Researcher: The surface our nanobody is to cover is a mostly helical face, with an adjoining loop, on a lysozyme inhibitor LprI N-terminal domain-containing protein from Methylobacteriaceae.

The target sequence is: MQTNRLAETEAVLARTDQAWRSEMTRLYGPDGVLRFGYSQEGRGADGTPVRRAYEARRHAVALWRHERRVEA

The starting binder is: QLQLVESGGGLVQPGGSLRLSCEASGFTVKDSFMYWYRQAPGKQRELVAFILSASLIDYADSVKGRFTISRDNAKNTVYLQMNSLRPEDTAIYYCAKEDLDGDDDRIYWGKGTPVTVSS

Predicted complex (target, then binder):
Amino acid sequence: MQTNRLAETEAVLARTDQAWRSEMTRLYGPDGVLRFGYSQEGRGADGTPVRRAYEARRHAVALWRHERRVEA
Amino acid sequence: QLQLVESGGGLVQPGGSLRLSCEASGFTVKDSFMYWYRQAPGKQRELVAFILSASLIDYADSVKGRFTISRDNAKNTVYLQMNSLRPEDTAIYYCAKEDLDGDDDRIYWGKGTPVTVSS
């Protein structure tokens, strides 16, 4: 059994990125990520959908970076 | 020191083409979320395109089929090929890099390169 780990991490990253951007847009409007994504609002309060999306995205980034280093 | 330097903007007629470049230093573009945004006079800055990896690229609906984002990892440079330009594409175009390495998320902006599409 062989998997393409880099491609899998890229797919997860794309899905988690879209989910986080969608939550920010839902809460703050079409420019929510631009205006608030890189401040406390983008991280979200504990127990909120924004927080869960933020953490999933950060985890996906870490896994993607790991697989890029191994493949290089 | 982290730097993003855009170039390639200018005046072009409708239907024309331009290629924008964003040369990065202080970080590696292949390991980064890289973006092109634009801001027209009197409007909010808007996403144009992003590249996360060679296989993960996306575009705003208004530019799909006309614009292509790419990168050259050896030159640490991201490009935006803009074809079939329209007056509505007139804006300052910004390269941006998302910083996800530290405890705080940040976004870094280039200086911008102006593009004017008019007869």

Modeller: All the structures and outcomes we discuss are computed predictions, and none is a measurement. Numbering runs sequentially along each chain, not by an antibody scheme. Substitutions are always in the binder, and each candidate is compared with the parent sequence, the best design so far.

Researcher: The start has no reliable pose, so the contacts of its CDR1 residue D31 are unknown. True or false: D31N would favor binding.

Modeller: False; predicted binding is about the same. There is still no trustworthy pose to interpret, and the start remains the parent sequence.

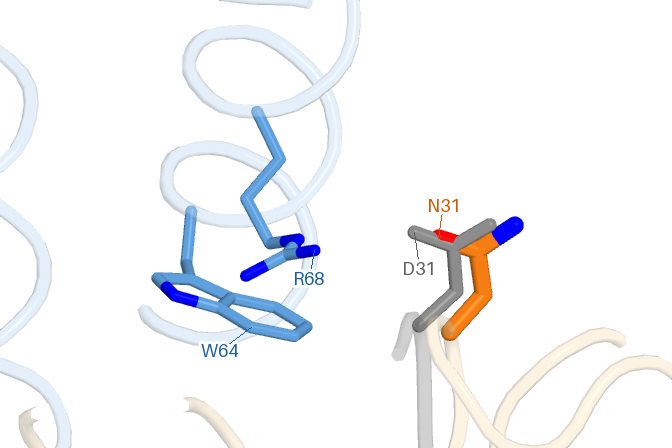
D31N near target W64 and R68, with the old side chain gray, the new one orange and target residues blue. The close-ups each come from a single predicted structure, whose polar contacts are dashed; the discussion ignores those that don't recur across predictions.

Researcher: I'm thinking about S32Y+D105I, in CDR1 and CDR3, again with no known contacts. Worth it?

Modeller: Probably, yes. A gain in binding is predicted, and both carry forward. A pose emerges, with binder Y32 against target R65 and binder I105 against target W20, Y38 and Y54. That aromatic patch plausibly prefers a nonpolar side chain to a carboxylate, though either substitution could be responsible.

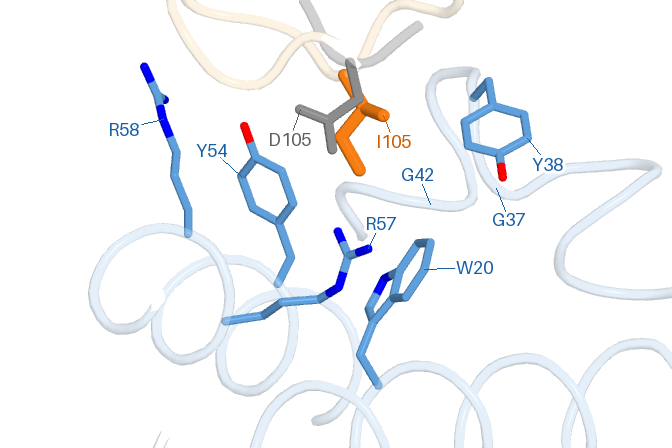
D105I among target W20, Y38 and Y54.

Researcher: Binder L56 in CDR2 rests on target L13 and A14. Binder E98 in CDR3 touches target Y38 and forms a salt bridge with target R57. Does L56G+E98D gain or lose affinity?

Modeller: It loses predicted affinity, and the pose becomes uncertain. Glycine removes a nonpolar side chain and aspartate shortens the acid's reach, so either may hurt.

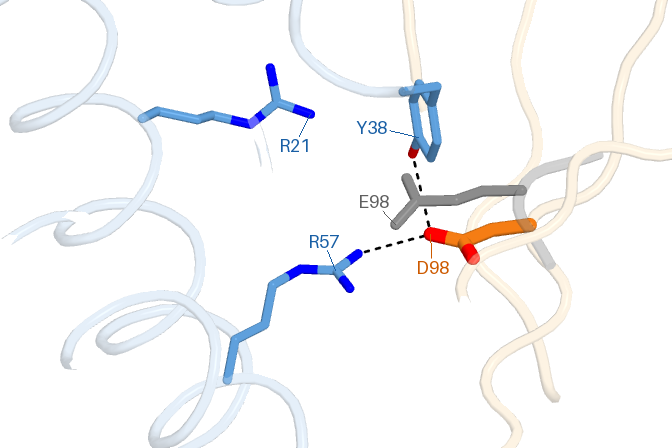
E98D beside target R21, Y38 and R57.

Researcher: F33V+E98H replaces that same glutamate, along with a CDR1 ring lying against target D17 and R57. If built, would it beat the parent sequence?

Modeller: Probably not; it is expected to fall far short. No dependable pose remains. Valine offers less packing surface and histidine lacks the negative charge, but their effects can't be separated.

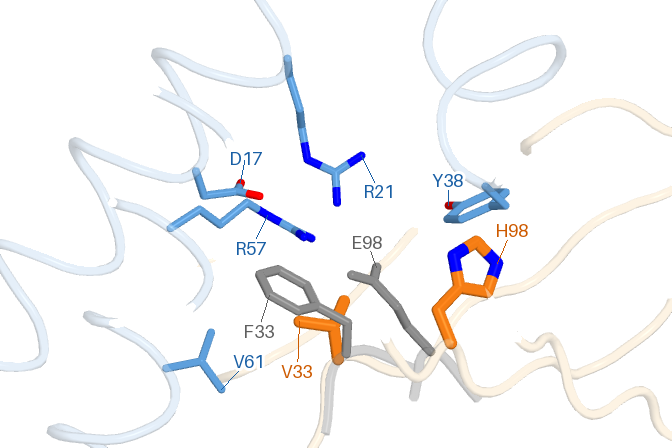
F33V+E98H laid onto the earlier design's pose, near target D17, Y38 and R57.

Researcher: Binder K30 in CDR1 lies against target R68 and shares a backbone hydrogen bond with it. True or false: K30S would favor binding.

Modeller: True, by prediction, and it joins the parent sequence. Serine keeps the backbone bond and adds a hydrogen bond to the same arginine. Removing a positive charge from beside another probably helps.

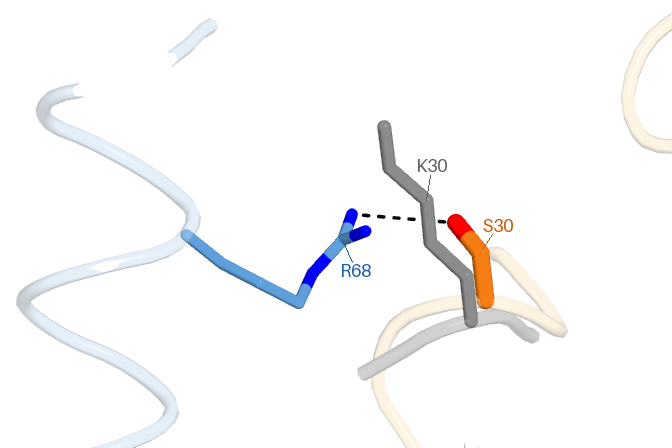
K30S next to target R68.

Researcher: In CDR3, binder D101 and D103 form salt bridges with target R65 and R58 respectively, and the second also has a backbone bond to target Y54. Is D101Y+D103Y worth it?

Modeller: Not for binding; no real change is expected, so the aspartates stay. Binder Y101 has no lasting contact, while Y103 keeps the backbone bond. Those salt bridges appear dispensable in this parent sequence.

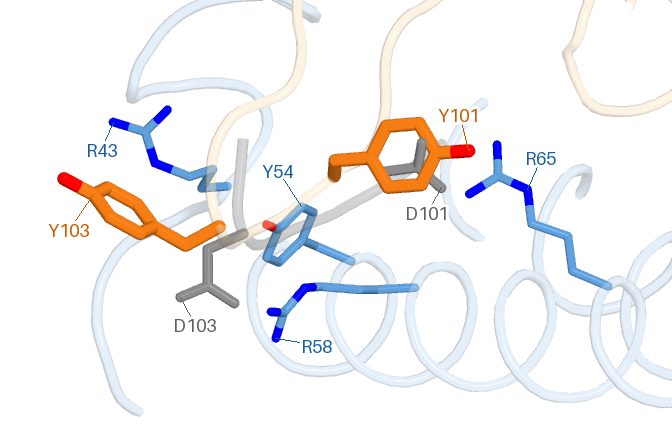
D101Y+D103Y with target R43, Y54, R58 and R65.

Researcher: Binder D58 in CDR2 has no stable contact, and binder I105 sits on target W20, Y38 and Y54. Explain whether D58N+I105P gains or loses affinity.

Modeller: It gains predicted affinity, and both are kept. Binder N58 stays unengaged, while P105 nestles against target Y38, G42, R43 and Y54 and bonds backbone to backbone with target S39. Binder L100 and D101 gain backbone bonds to target R58, and binder Y35 bonds to target Y38, though binder S30 loses its added hydrogen bond. Proline may stiffen CDR3 in a fitting shape, but its contribution isn't isolated.

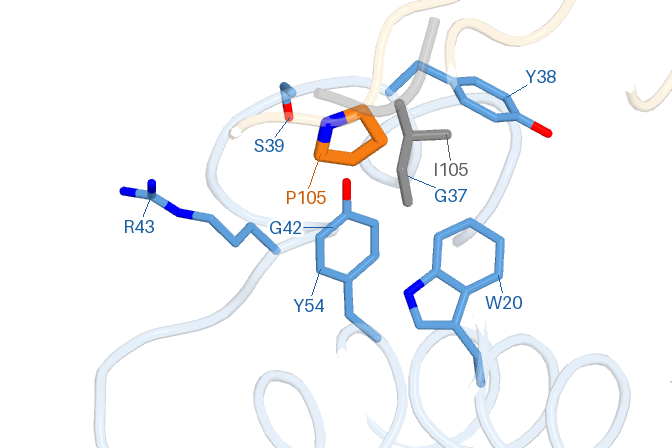
I105P with target W20, Y38, S39, G42, R43 and Y54.

Researcher: F33L replaces the ring against target D17 and R57. Assuming it were built, would it bind better than the parent sequence?

Modeller: Probably not; it falls short in the prediction. Leucine only grazes target D17, R21 and R57, suggesting that the ring's broad shape matters beyond being nonpolar.

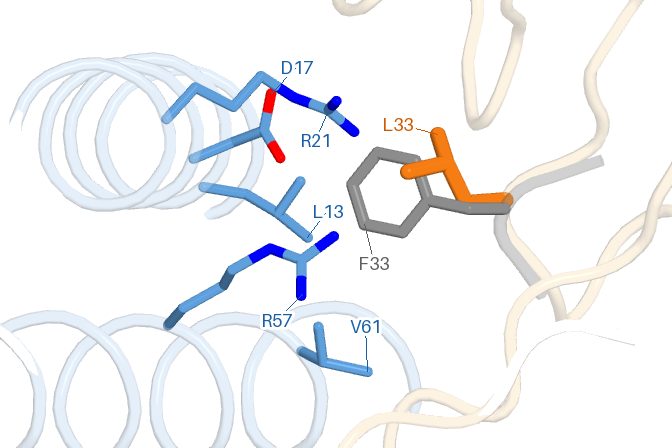
F33L near target D17, R21 and R57.

Researcher: Binder P105 fits between target Y38, G42, R43 and Y54 and bonds to target S39. True or false: P105G would favor binding.

Modeller: False; it is predicted to disfavor binding. Glycine merely brushes target Y38, R43 and Y54, and binder D104 loses its salt bridge to target R43, despite new backbone bonds there. Proline's bulk and rigidity are probably both missed.

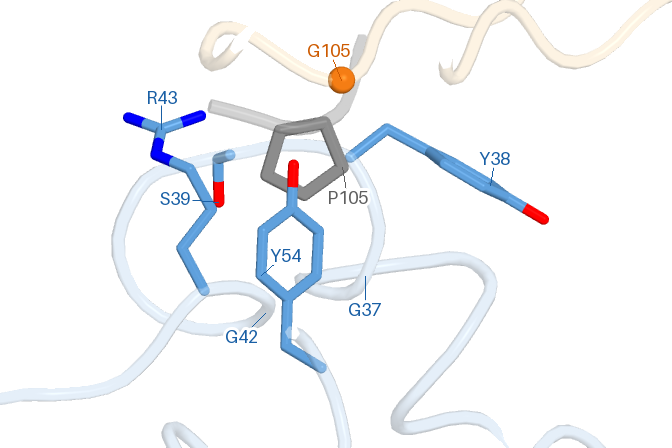
P105G with target Y38, S39, R43 and Y54.

Researcher: What about E98Y, at the glutamate that touches target Y38 and pairs with target R57? Worth it?

Modeller: Probably not; binding is predicted to fall sharply, with no reliable pose. This substitution stands alone, so it supports the idea that the site needs an acid facing the arginine, has little room for a ring, or both.

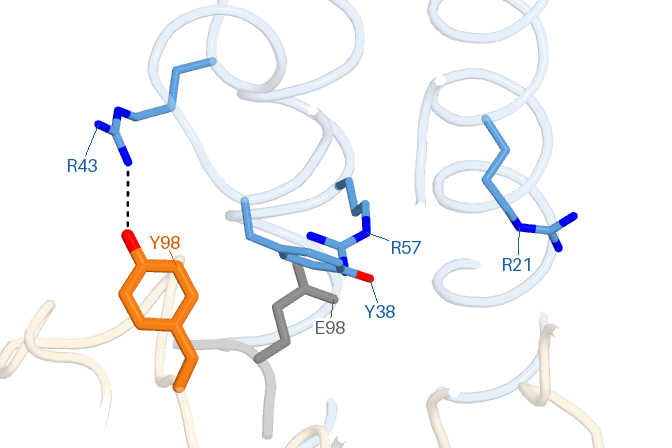
E98Y beside target R21, Y38, R43 and R57.

Researcher: Binder N58 makes no persistent contact with the target. Does N58H gain or lose affinity?

Modeller: It gains modelled affinity and becomes the parent sequence. Histidine makes no persistent contact either. Binder D104 newly touches target S39, but the contacts don't really explain the gain.

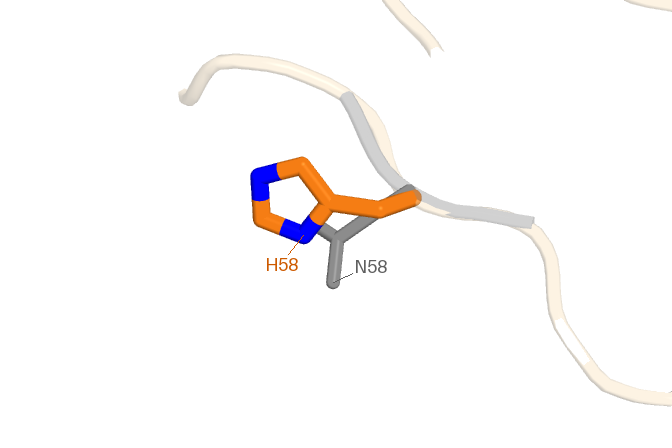
N58H, with no target residue close enough to be drawn.

Researcher: In CDR3, binder G102 has a backbone bond to target R58, and binder R106 skims target Y38. Would G102L+R106K, if built, beat the parent sequence?

Modeller: Probably not; predicted binding is far weaker. Leucine lies against target R58 with backbone bonds to it and target Y54, and lysine still skims target Y38. Binder D103 gains a salt bridge to target R58, but binder S53, L100 and D104 lose contacts. The loop may be shifting unfavorably, through either substitution.

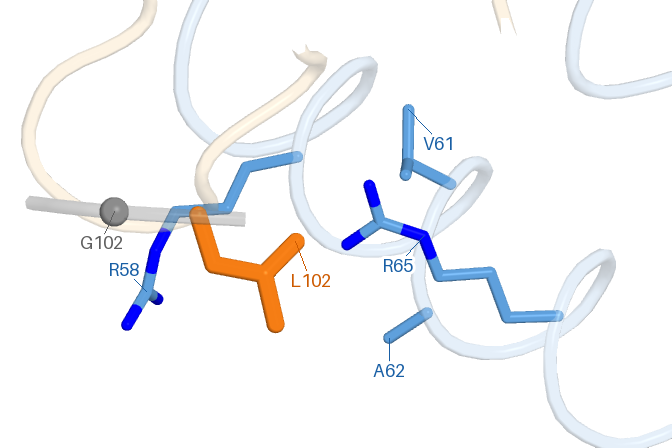
G102L near target R58, V61 and R65, with the old binder laid onto the new pose.

Researcher: True or false: G102R alone, at that glycine bonded to target R58, would favor binding.

Modeller: False; computed binding weakens. Arginine has backbone bonds to target Y54 and R58, while binder D104 comes away from target S39. Since the leucine candidate also suffers, the loop may need a backbone shape that glycine adopts most easily.

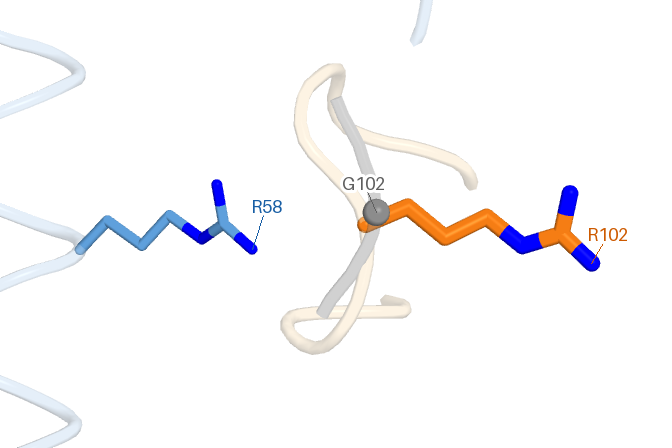
G102R next to target R58.

Researcher: Binder D101 now has a backbone bond to target R58 and a salt bridge to target R65, and binder D103 a backbone bond to target Y54. Is D101Y+D103F worth making?

Modeller: Probably not; a large drop in binding is predicted. Binder Y101 keeps its backbone bond and both touches and hydrogen-bonds to target R65. Binder F103 trades its bond for packing against target R43, and binder G102 loses its bond to target R58. A rearranged loop may be the cause. The earlier tyrosine pair is neutral in a different parent sequence, so phenylalanine can't take all the blame.

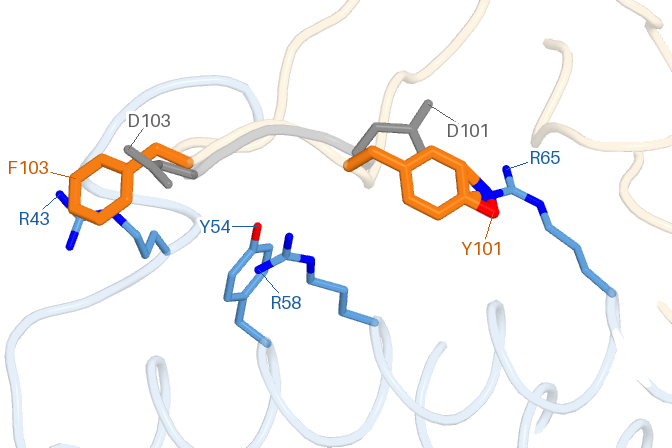
D101Y+D103F with target R43, Y54, R58 and R65.

Researcher: Binder L52 in CDR2 sits against target L13 and W64. Explain whether L52F gains or loses affinity.

Modeller: It loses affinity in the prediction. The ring keeps both contacts and reaches target V61, while the hydrogen bond to target E10 passes from binder S55 to S53. The extra bulk may nudge CDR2 out of place.

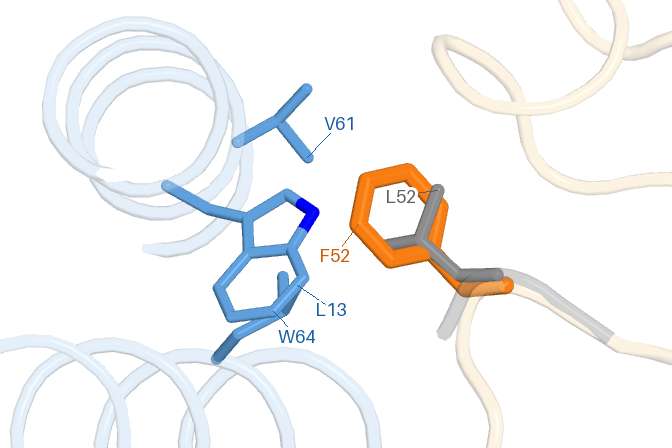
L52F among target L13, V61 and W64.

Researcher: Binder D31 now has a backbone bond to target R65 and a salt bridge to target R68. Binder F50 in CDR2 leans on target R21. Assuming D31N+F50M were built, would it come out ahead?

Modeller: Probably not; it is expected to bind less well. Asparagine keeps the backbone bond but reduces the salt bridge to a hydrogen bond, and methionine finds no steady partner. Either loss might outweigh gains elsewhere, including a salt bridge from binder E98 to target R21.

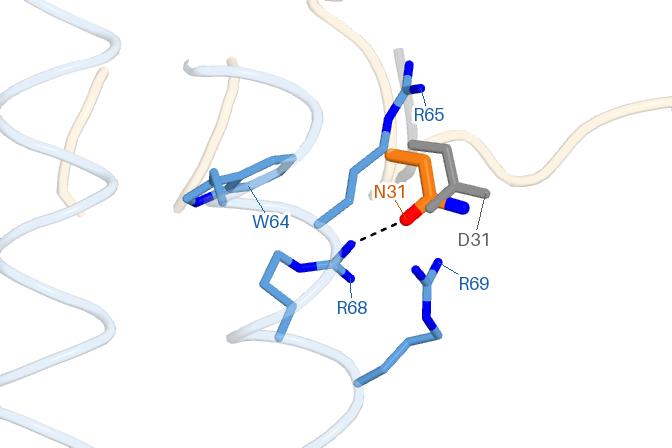
D31N near target R65, R68 and R69.

Researcher: True or false: F50M by itself, replacing the ring against target R21, would favor binding.

Modeller: False; it is predicted to disfavor binding strongly. Methionine only just reaches target D17, so a flat ring against the arginine seems important. The previous pair loses less, hinting that D31N softens the damage there.

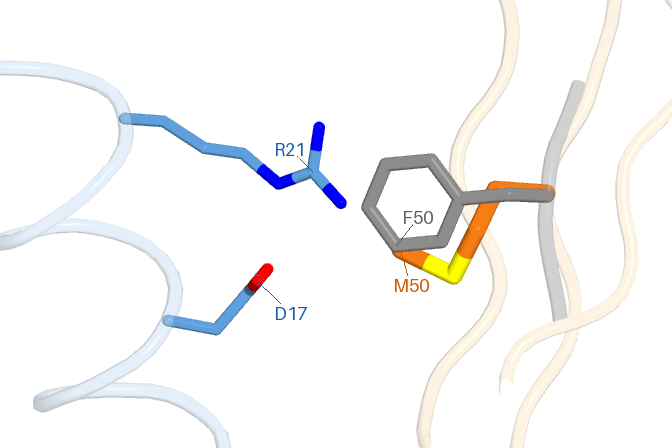
F50M beside target D17 and R21.

Researcher: I'm considering D31L+Y35G in CDR1. The aspartate engages target R65 and R68, and the tyrosine lies against target R21 and hydrogen-bonds to it. Worth it?

Modeller: Probably not; predicted binding falls steeply. Leucine keeps the backbone bond and touches target R65, R68 and R69, but glycine holds on to nothing, and binder R71 comes near the like-charged target R68. Losing the tyrosine, the salt bridge or both could explain it.

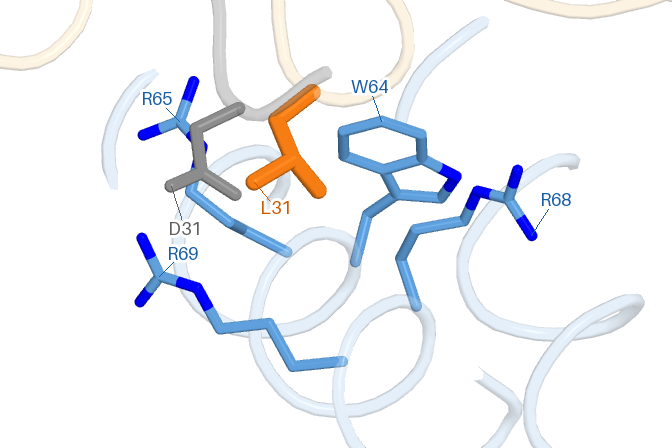
D31L near target W64, R65, R68 and R69.

Researcher: Binder L100 in CDR3 rests on target R58 and V61, with a backbone bond to the former, and binder D103 has its backbone bond to target Y54. Does L100Y+D103N gain or lose affinity?

Modeller: It loses a great deal of predicted affinity. Both backbone bonds survive, but tyrosine packs only against target V61. A poorly fitting ring or one less acid near the target's arginines could be responsible.

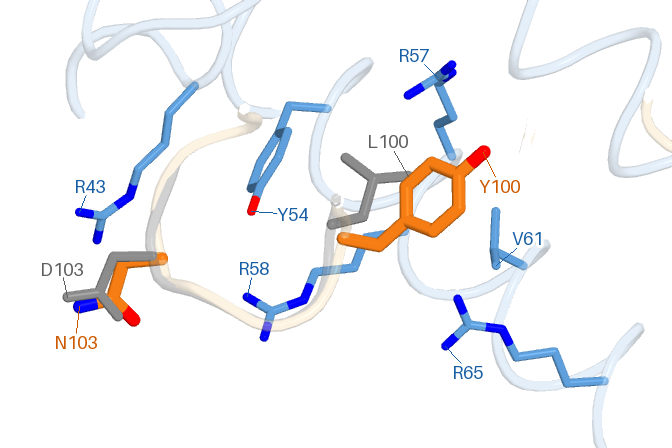
L100Y+D103N with target Y54, R58 and V61.

Researcher: Which design is best overall?

Modeller: The N58H candidate, which carries K30S+S32Y+D58H+D105P relative to the start. It is predicted to bind far better than the start, with a confidently modelled interface.

Its sequence is: QLQLVESGGGLVQPGGSLRLSCEASGFTVSDYFMYWYRQAPGKQRELVAFILSASLIHYADSVKGRFTISRDNAKNTVYLQMNSLRPEDTAIYYCAKEDLDGDDPRIYWGKGTPVTVSS

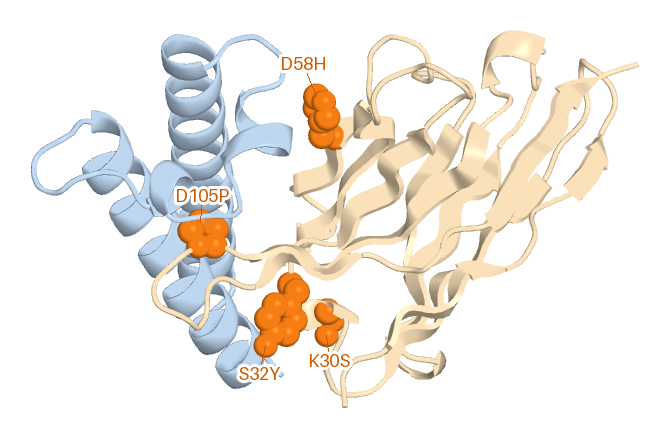
The whole final complex, with the target pale blue, the binder pale orange and side chains that differ from the start as orange spheres.

Researcher: So what does this target want from a binder?

Modeller: The predictions favor well-placed acids and rings against an arginine-rich face. The clearest cases are binder E98 paired with target R57, binder F33 against target D17 and R57, and binder F50 against target R21. Binder Y35 also meets that last arginine, though its role is never isolated. Binder D31, D101 and D104 pair with target R68, R65 and R43 respectively, but not every salt bridge appears essential.

In CDR3, they favor proline at binder position 105 against target Y38 and Y54, and glycine at 102, within a stretch making backbone bonds to target R58 and Y54. Binder L52, L56 and L100 cover the nonpolar target residues L13, A14, V61 and W64, while the binder's framework residues Y37 and W109 rest on target L34. Serine is preferred to lysine at binder position 30, and histidine to asparagine at 58, the latter for no evident reason.

The predictions argue against a positive charge beside target R68, trading binder F33 or F50 for a nonaromatic side chain, replacing binder E98, adding bulk at binder positions 52 or 102, and putting glycine at 105. Several candidates make new contacts yet lose predicted affinity, so preserving the fit of the loops seems to matter more than touching more of the target.